The target is dihydroorotase from Polaribacter, possibly a single domain of it.

Target sequence: MKSYLITVLIVLGSLSLNAQETKIEVKKGDIFEIVKPSGNNYKHINFPRKNIILKKGGVLTNQTVNGKEVIVTKVTKKNNGSTKIKVKPTDGTGFYKVIKSVSINFEEAIKSGEIRVKEDS

Starting nanobody, numbered sequentially along the chain: QVQLVESGGGLVQAGGSLRLSCAASGRTFSIRIMGWFRQAPGKEREFVAAIILKINFPYYADSVKGRFTISRDNAKNTVYLQMNSLKPEDTAVYYCAADRDSLPEEFIERPDYWGQGTQVTVSS

A model of the two together, with the target as the first chain:
């Protein structure tokens, strides 16, 4: 009797683990690092247009955002399976000095390397 | 150091399925991407599939999209490659690889760690 129960549980457990679809795991409070843009500008981090940043008194160099740690404040999952996250800098500064938060097209930003997971000790 | 050990390779008929496993051991806490490459005789090693472990984010070479699925176990030390609808062109040695960074293109170009490989042969 015991061996039959163990066998059934092992088979069901194995099938469940192997059959489970992979879902991207991002949540409020997760921390990422902004890396270099893939071109002259970030393509998947939705910073305001240049003239808006300047009007607010900001600094337009990507060097003020490259290397910043950001924390997820909101996650929005769209019907097509894509994910948008809202982030702010963890150090309380602004992006380009003046922009408090931005949205990120998460899958594209991860895939292109514009952001990376921050788990370094 | 990290050691990667593949298993599950073998001979299978075209149209069939096979599931590869890769177990990581050693200093696995530093691993952020695990995935698979393959090398057919006389060909360069090519990227197949990978997963960014913390966010459970898989990505694939175009040649295997829709046929292959990468997944991880709950312990995050083992990844699987489910290979369906296999073709003779999928015949290769399959290598597990791992990287300490979470940047997908750097993994494709040069991962930090390699396994020894497991043979997959798809007969027509």

All structures and effects described here are computed, and none has been measured in an experiment.

The first variant combines D101S and S102G in the binder's CDR3, and it ranks higher than the starting design. Asp101 forms a salt bridge with the target's Arg116, whereas Ser101 hydrogen-bonds to that arginine through its own backbone. Gly102 gives up the serine's hydrogen bond to the backbone of target Val117 and only grazes Arg116. These contacts do not explain the improvement, though glycine may let the loop settle more comfortably. Both mutations enter the template, the best design so far, against which each new variant is judged.

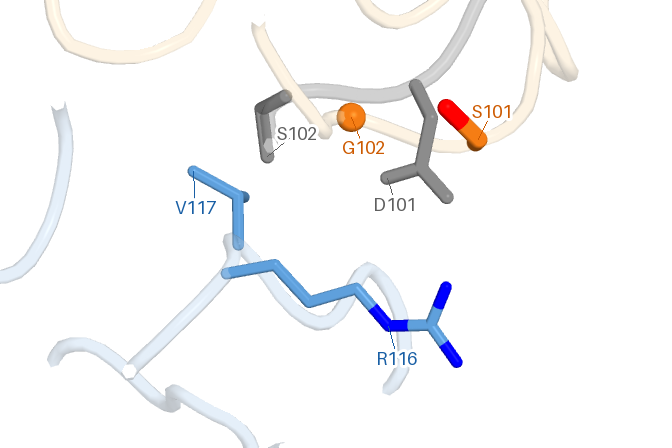
D101S and S102G near target Arg116 and Val117, with old side chains in gray, new ones in orange and target residues in blue. Dashes in these pictures mark polar contacts in a single prediction; the description keeps to bonds found in a majority of the models.

R32G with I55E gives a large predicted loss, and the binder can no longer be placed reliably. In the template, Arg32 of CDR1 forms a salt bridge with target Glu119. Ile55 of CDR2 makes a backbone-to-backbone hydrogen bond with target Glu25 and nestles against Phe32, Phe106, Ile110 and Val117. Burying a carboxylate in that hydrophobic patch is probably costly, although the removal of the arginine may also contribute.

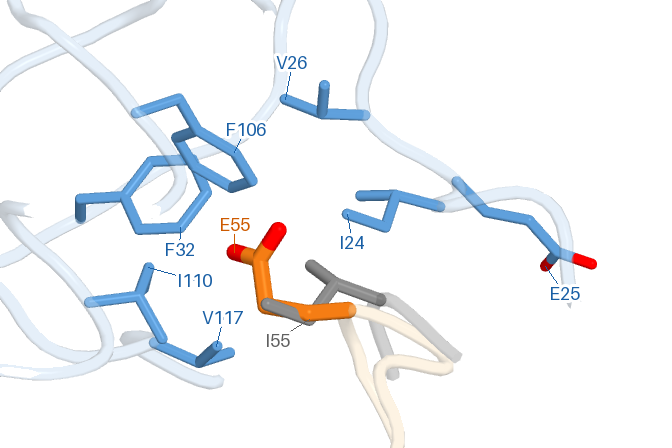
I55E, laid onto the template's pose, among target Ile24, Glu25, Phe32, Phe106, Ile110 and Val117.

With N56Y and S101K, computed binding goes down. Binder Asn56 touches target Thr22 and Glu25 and hydrogen-bonds to the backbone of Lys23, while tyrosine keeps only the Glu25 contact. Lys101 retains the backbone bond to target Arg116. The whole binder shifts, separating its Ile55 from target Phe32 and breaking the salt bridge between framework Arg72 and target Glu25. The ring may be too bulky for the asparagine's place.

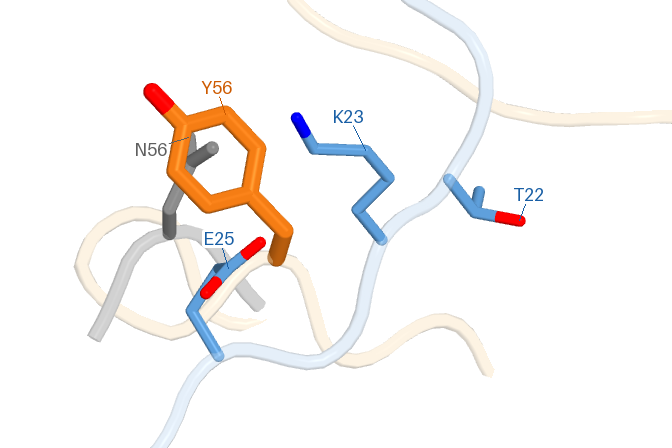
N56Y beside target Thr22, Lys23 and Glu25.

The pair F57L and S101R is expected to reduce affinity. Phe57 in CDR2 lies against target Ile24 and the helix residues Glu107 and Ile110. Leucine keeps these partners and adds Lys111, and Arg101 keeps the backbone bond to target Arg116, but binder Asn56 loses touch with Thr22. Leucine may fill the site less well than a flat ring, or the new positive charge may sit poorly near Arg116.

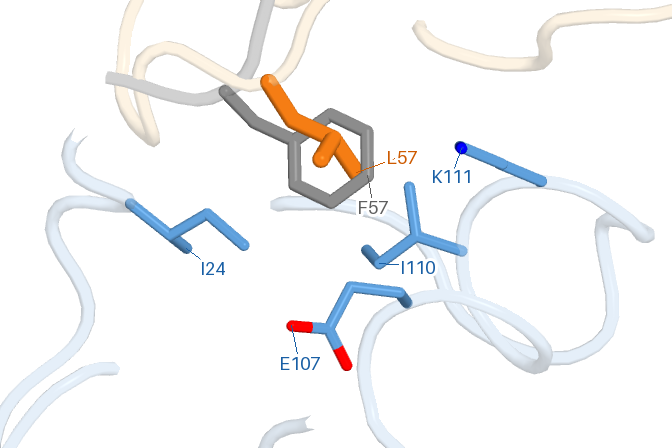
F57L with target Ile24, Glu107, Ile110 and Lys111.

F57Y together with P58V is predicted to be neutral. Tyrosine meets the same target residues as phenylalanine, and valine takes over the proline's contact with target Thr22, although binder Asn56 again loses its own. The site appears to accept either aromatic ring. The template is unchanged.

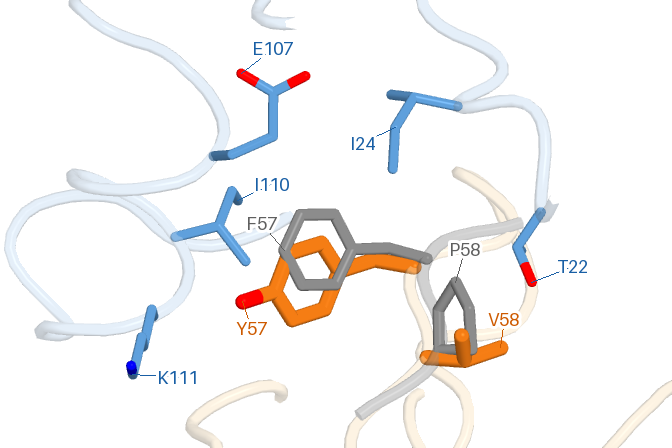
F57Y and P58V near target Thr22, Ile24, Glu107, Ile110 and Lys111.

Combining F57I with S101K ranks far lower and leaves no trustworthy model of the complex. Lys101 has already appeared in a variant that still docks, so suspicion falls on binder position 57. A side chain branched close to the backbone may be unable to span target Ile24, Glu107 and Ile110 as the ring does.

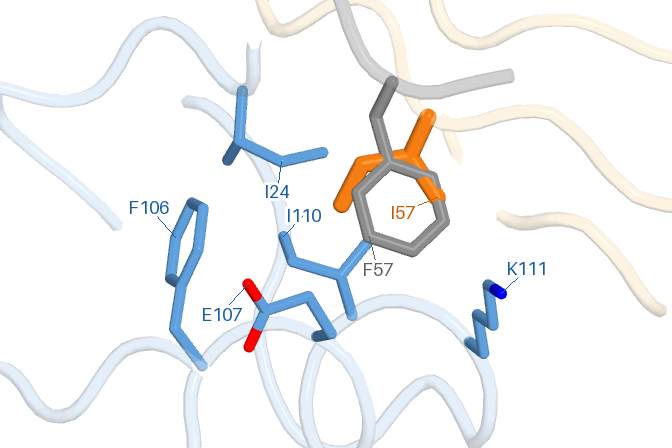
F57I beside target Ile24, Phe106, Glu107, Ile110 and Lys111.

G102S and E106D, both in CDR3, leave computed binding essentially unchanged. The restored Ser102 hydrogen-bonds to target Glu119 and to the backbone of Val117, while neither acid at binder position 106 has a steady partner. Meanwhile, the binder loses the Arg72 salt bridge to Glu25 and the Ser101 bond to Arg116. New bonds seem to be offset by broken ones, and the template keeps its glycine.

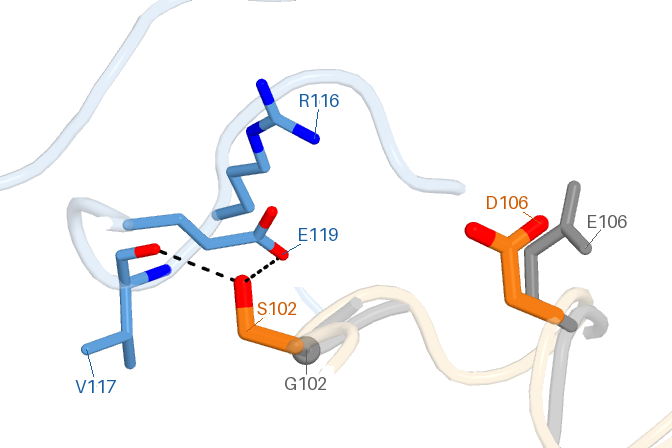
G102S and E106D, with target Arg116, Val117 and Glu119.

N56R plus F57V is predicted to be strongly deleterious, with no dependable binding mode. Two neighbors in CDR2 change at once: the asparagine that bonds to the backbone of target Lys23 becomes long and charged, and the ring against Ile24 and Ile110 shrinks to a valine. Either could account for the result.

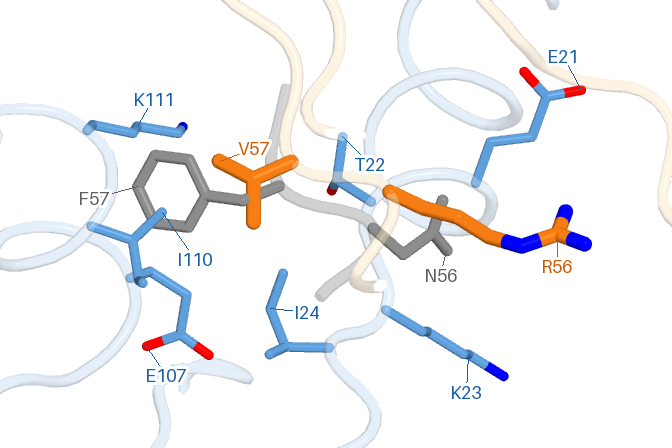
N56R and F57V near target Thr22, Lys23, Ile24, Glu107, Ile110 and Lys111.

When R32K is paired with G102L, computed binding falls sharply and the binder's position becomes uncertain. Lysine preserves the charge of binder Arg32 but may not reproduce its contact with target Glu119. Leucine adds bulk where glycine just brushes target Arg116, so crowding of CDR3 is another plausible cause.

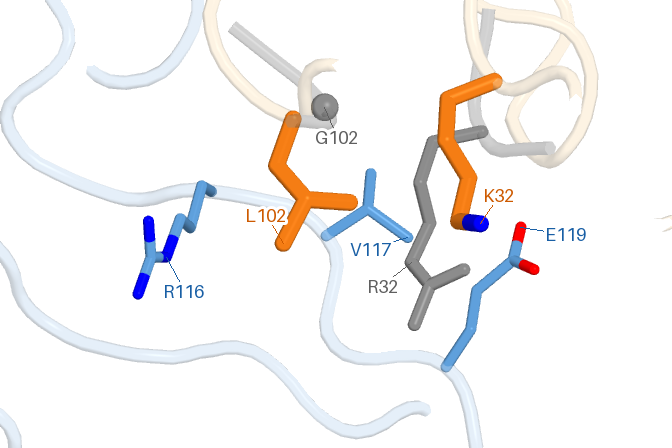
R32K and G102L beside target Arg116, Val117 and Glu119.

The variant carrying N56G and S101D ranks far below the template and yields no convincing complex. Aspartate at binder position 101 is compatible with docking in the starting design, albeit next to Ser102. That points tentatively to Gly56, which has no side chain to offer target Thr22, Lys23 and Glu25 and may loosen CDR2.

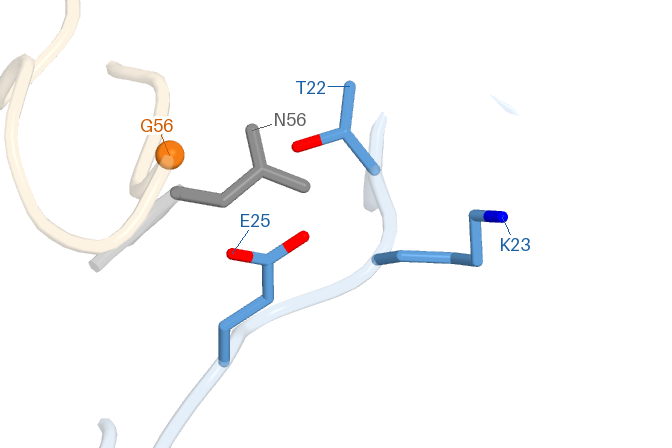
N56G next to target Thr22, Lys23 and Glu25.

For F57K with P58W, the predicted loss is large, and no reliable arrangement emerges. Lysine brings a charge to the nonpolar surface of target Ile24 and Ile110, close to the like charge of Lys111. Tryptophan puts a very large ring where a compact proline meets target Thr22. Both are plausible liabilities.

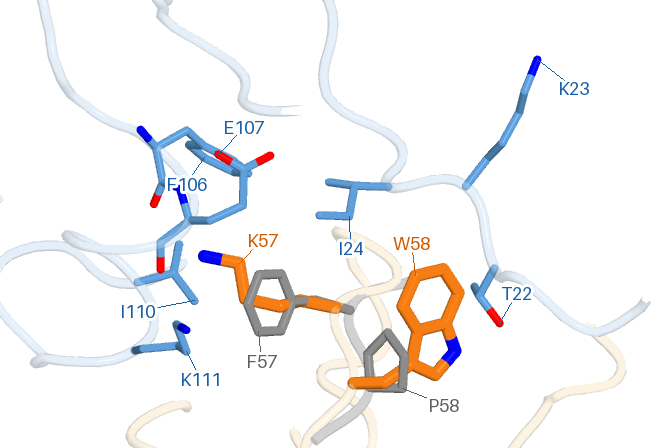
F57K and P58W, laid onto the template's pose, near target Thr22, Lys23, Ile24, Glu107, Ile110 and Lys111.

I55Q and F57M together are expected to reduce affinity greatly, and the modelled docking is again unreliable. Glutamine places a polar amide against target Phe32, Phe106, Ile110 and Val117, while flexible methionine replaces the binder's rigid ring. Both polar replacements of Ile55 accompany large losses, consistent with a need for hydrophobicity there, though neither occurs alone.

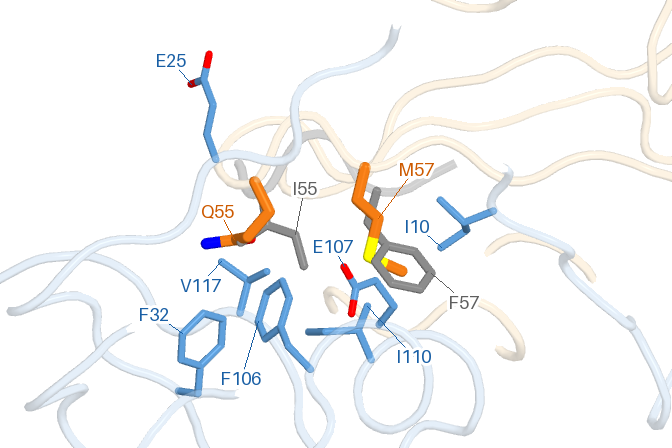
I55Q and F57M among target Glu25, Phe32, Phe106, Glu107, Ile110 and Val117.

With I52N and S101R, the design ranks much lower and lacks a well-defined position on the target. Ile52 in CDR2 makes only glancing contact with target Ile110 and Val117, so direct contacts say little here. Since Arg101 permits docking in an earlier variant, the asparagine is the likelier cause, perhaps because a nonpolar residue at 52 supports the loop.

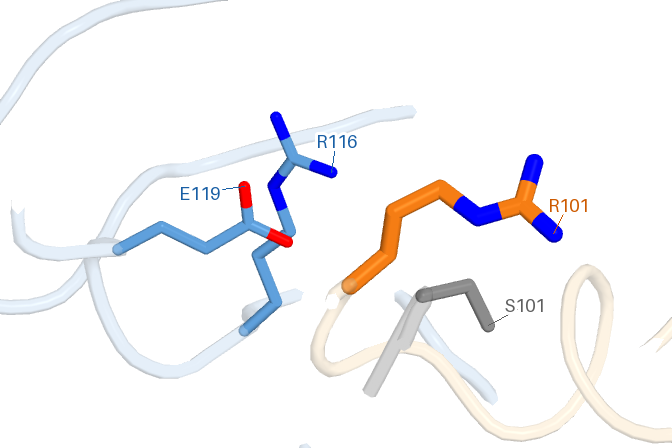
S101R near target Arg116 and Glu119.

S30R and R32Y, both in CDR1, produce a predicted gain. Tyr32 gives up the salt bridge to target Glu119 but lies against both that residue and Val117. Arg30 skims Glu119, where serine has no steady contact. Elsewhere, binder Ile52 closes onto Val117, Lys54 trades its Val117 contact for a hydrogen bond to the backbone of target Lys118, and Pro58 leaves Thr22. Covering this stretch of the target may be worth more than the ion pair. This variant becomes the template.

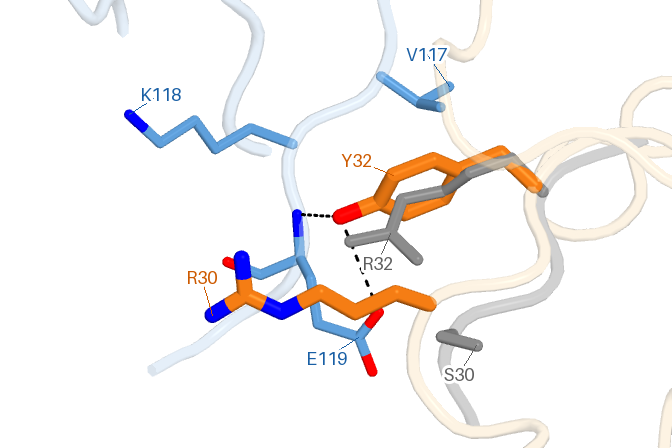
R32Y and S30R beside target Val117, Lys118 and Glu119.

Y32L with I52V is predicted to be beneficial. Leu32 keeps the tyrosine's contacts with target Val117 and Glu119 and adds Lys118, while Val52 still reaches Val117. Binder Lys54 regains its contact with Val117, and Pro104 settles against target Lys111. The two smaller hydrophobic side chains may allow a closer fit, and both are carried forward.

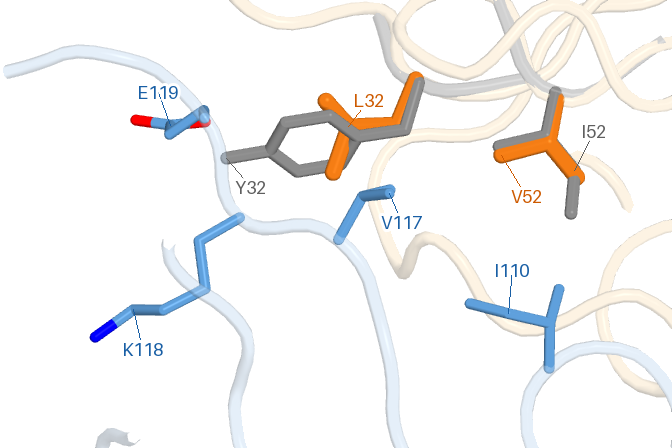
Y32L and I52V, with the old binder laid onto the new pose, near target Ile110, Val117, Lys118 and Glu119.

After R30Y and P104E, computed binding goes down steeply. Tyr30 touches target Glu119 more fully than arginine does, but Glu104 hardly reaches target Lys111 despite their opposite charges. The binder shifts, pulling its Leu32 off Glu119 and its Leu103 off Gly113. Proline's rigidity may be what holds CDR3 in place, though the tyrosine could also drive the movement.

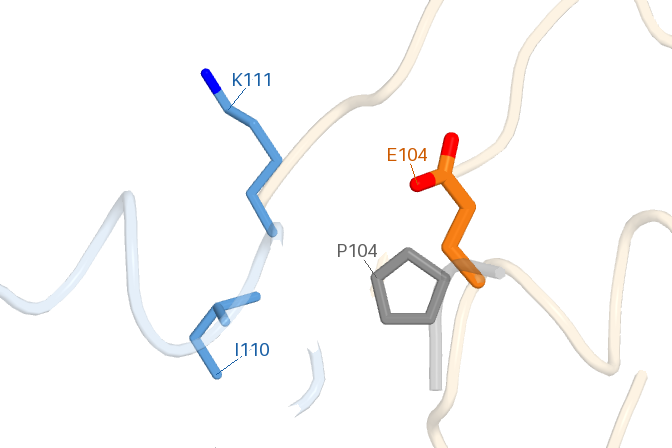
P104E near target Ile110 and Lys111.

G102S combined with E105H ranks lower than the template. Ser102 again touches target Val117 and bonds to its backbone, and again the bond from binder Ser101 to Arg116 disappears. Neither residue at binder position 105 has a steady target contact. Framework Lys65 now lies close to target Lys111, and repulsion between them may contribute to the loss.

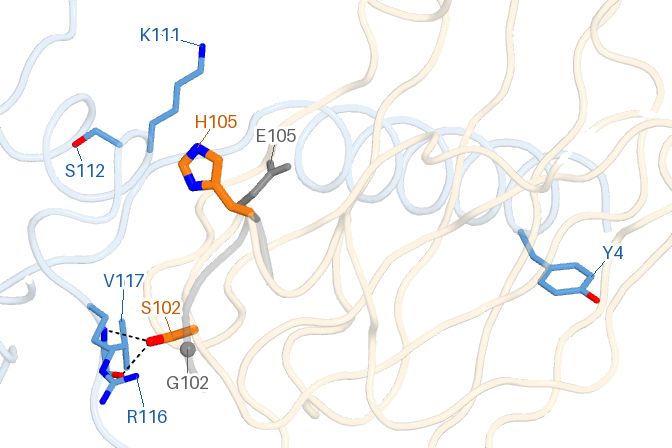
G102S and E105H, with target Tyr4, Lys111, Ser112, Arg116 and Val117.

The best design overall is the template that carries S30R, R32L, I52V, D101S and S102G. It ranks far above the starting nanobody, and its interface is predicted with confidence.

Final sequence: QVQLVESGGGLVQAGGSLRLSCAASGRTFRILIMGWFRQAPGKEREFVAAIVLKINFPYYADSVKGRFTISRDNAKNTVYLQMNSLKPEDTAVYYCAADRSGLPEEFIERPDYWGQGTQVTVSS

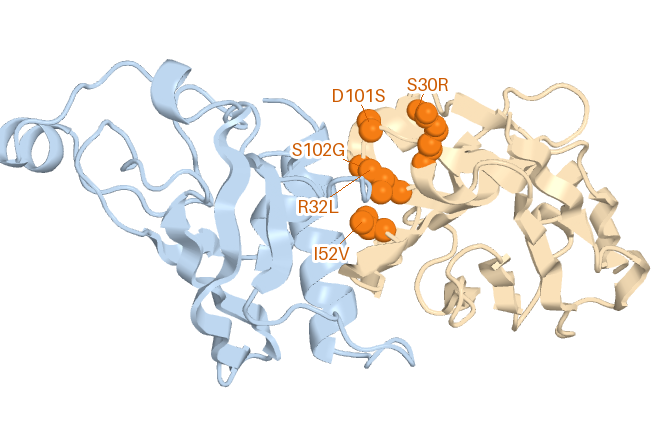
The final complex, with the target in pale blue, the binder in pale orange and side chains that differ from the start as orange spheres.

The predictions favor a binder with a hydrophobic center in CDR2. Ile55 fills the patch formed by target Phe32, Phe106, Ile110 and Val117, and an aromatic residue at 57 covers Ile24 and the helix from Glu107 to Lys111. Compact nonpolar residues at binder positions 32 and 52 complete the cover over Val117. Polar contacts surround this center: Asn56 bonds to the backbone of target Lys23, Arg72 pairs with Glu25, and Lys54 engages the Lys118 backbone and Asp120. In CDR3, the favored run is Ser101, Gly102, Leu103 and Pro104, facing target Lys111, Gly113 and Arg116.

The models argue against polar residues at binder positions 52 and 55, nonaromatic residues at 57, replacement of Asn56 or Pro104, long positive side chains at 101 and bulk at 102. Because every mutation comes paired with another, these preferences remain inferences. Overall, the predictions reward close hydrophobic fit and preserved backbone hydrogen bonds, even at the cost of a salt bridge.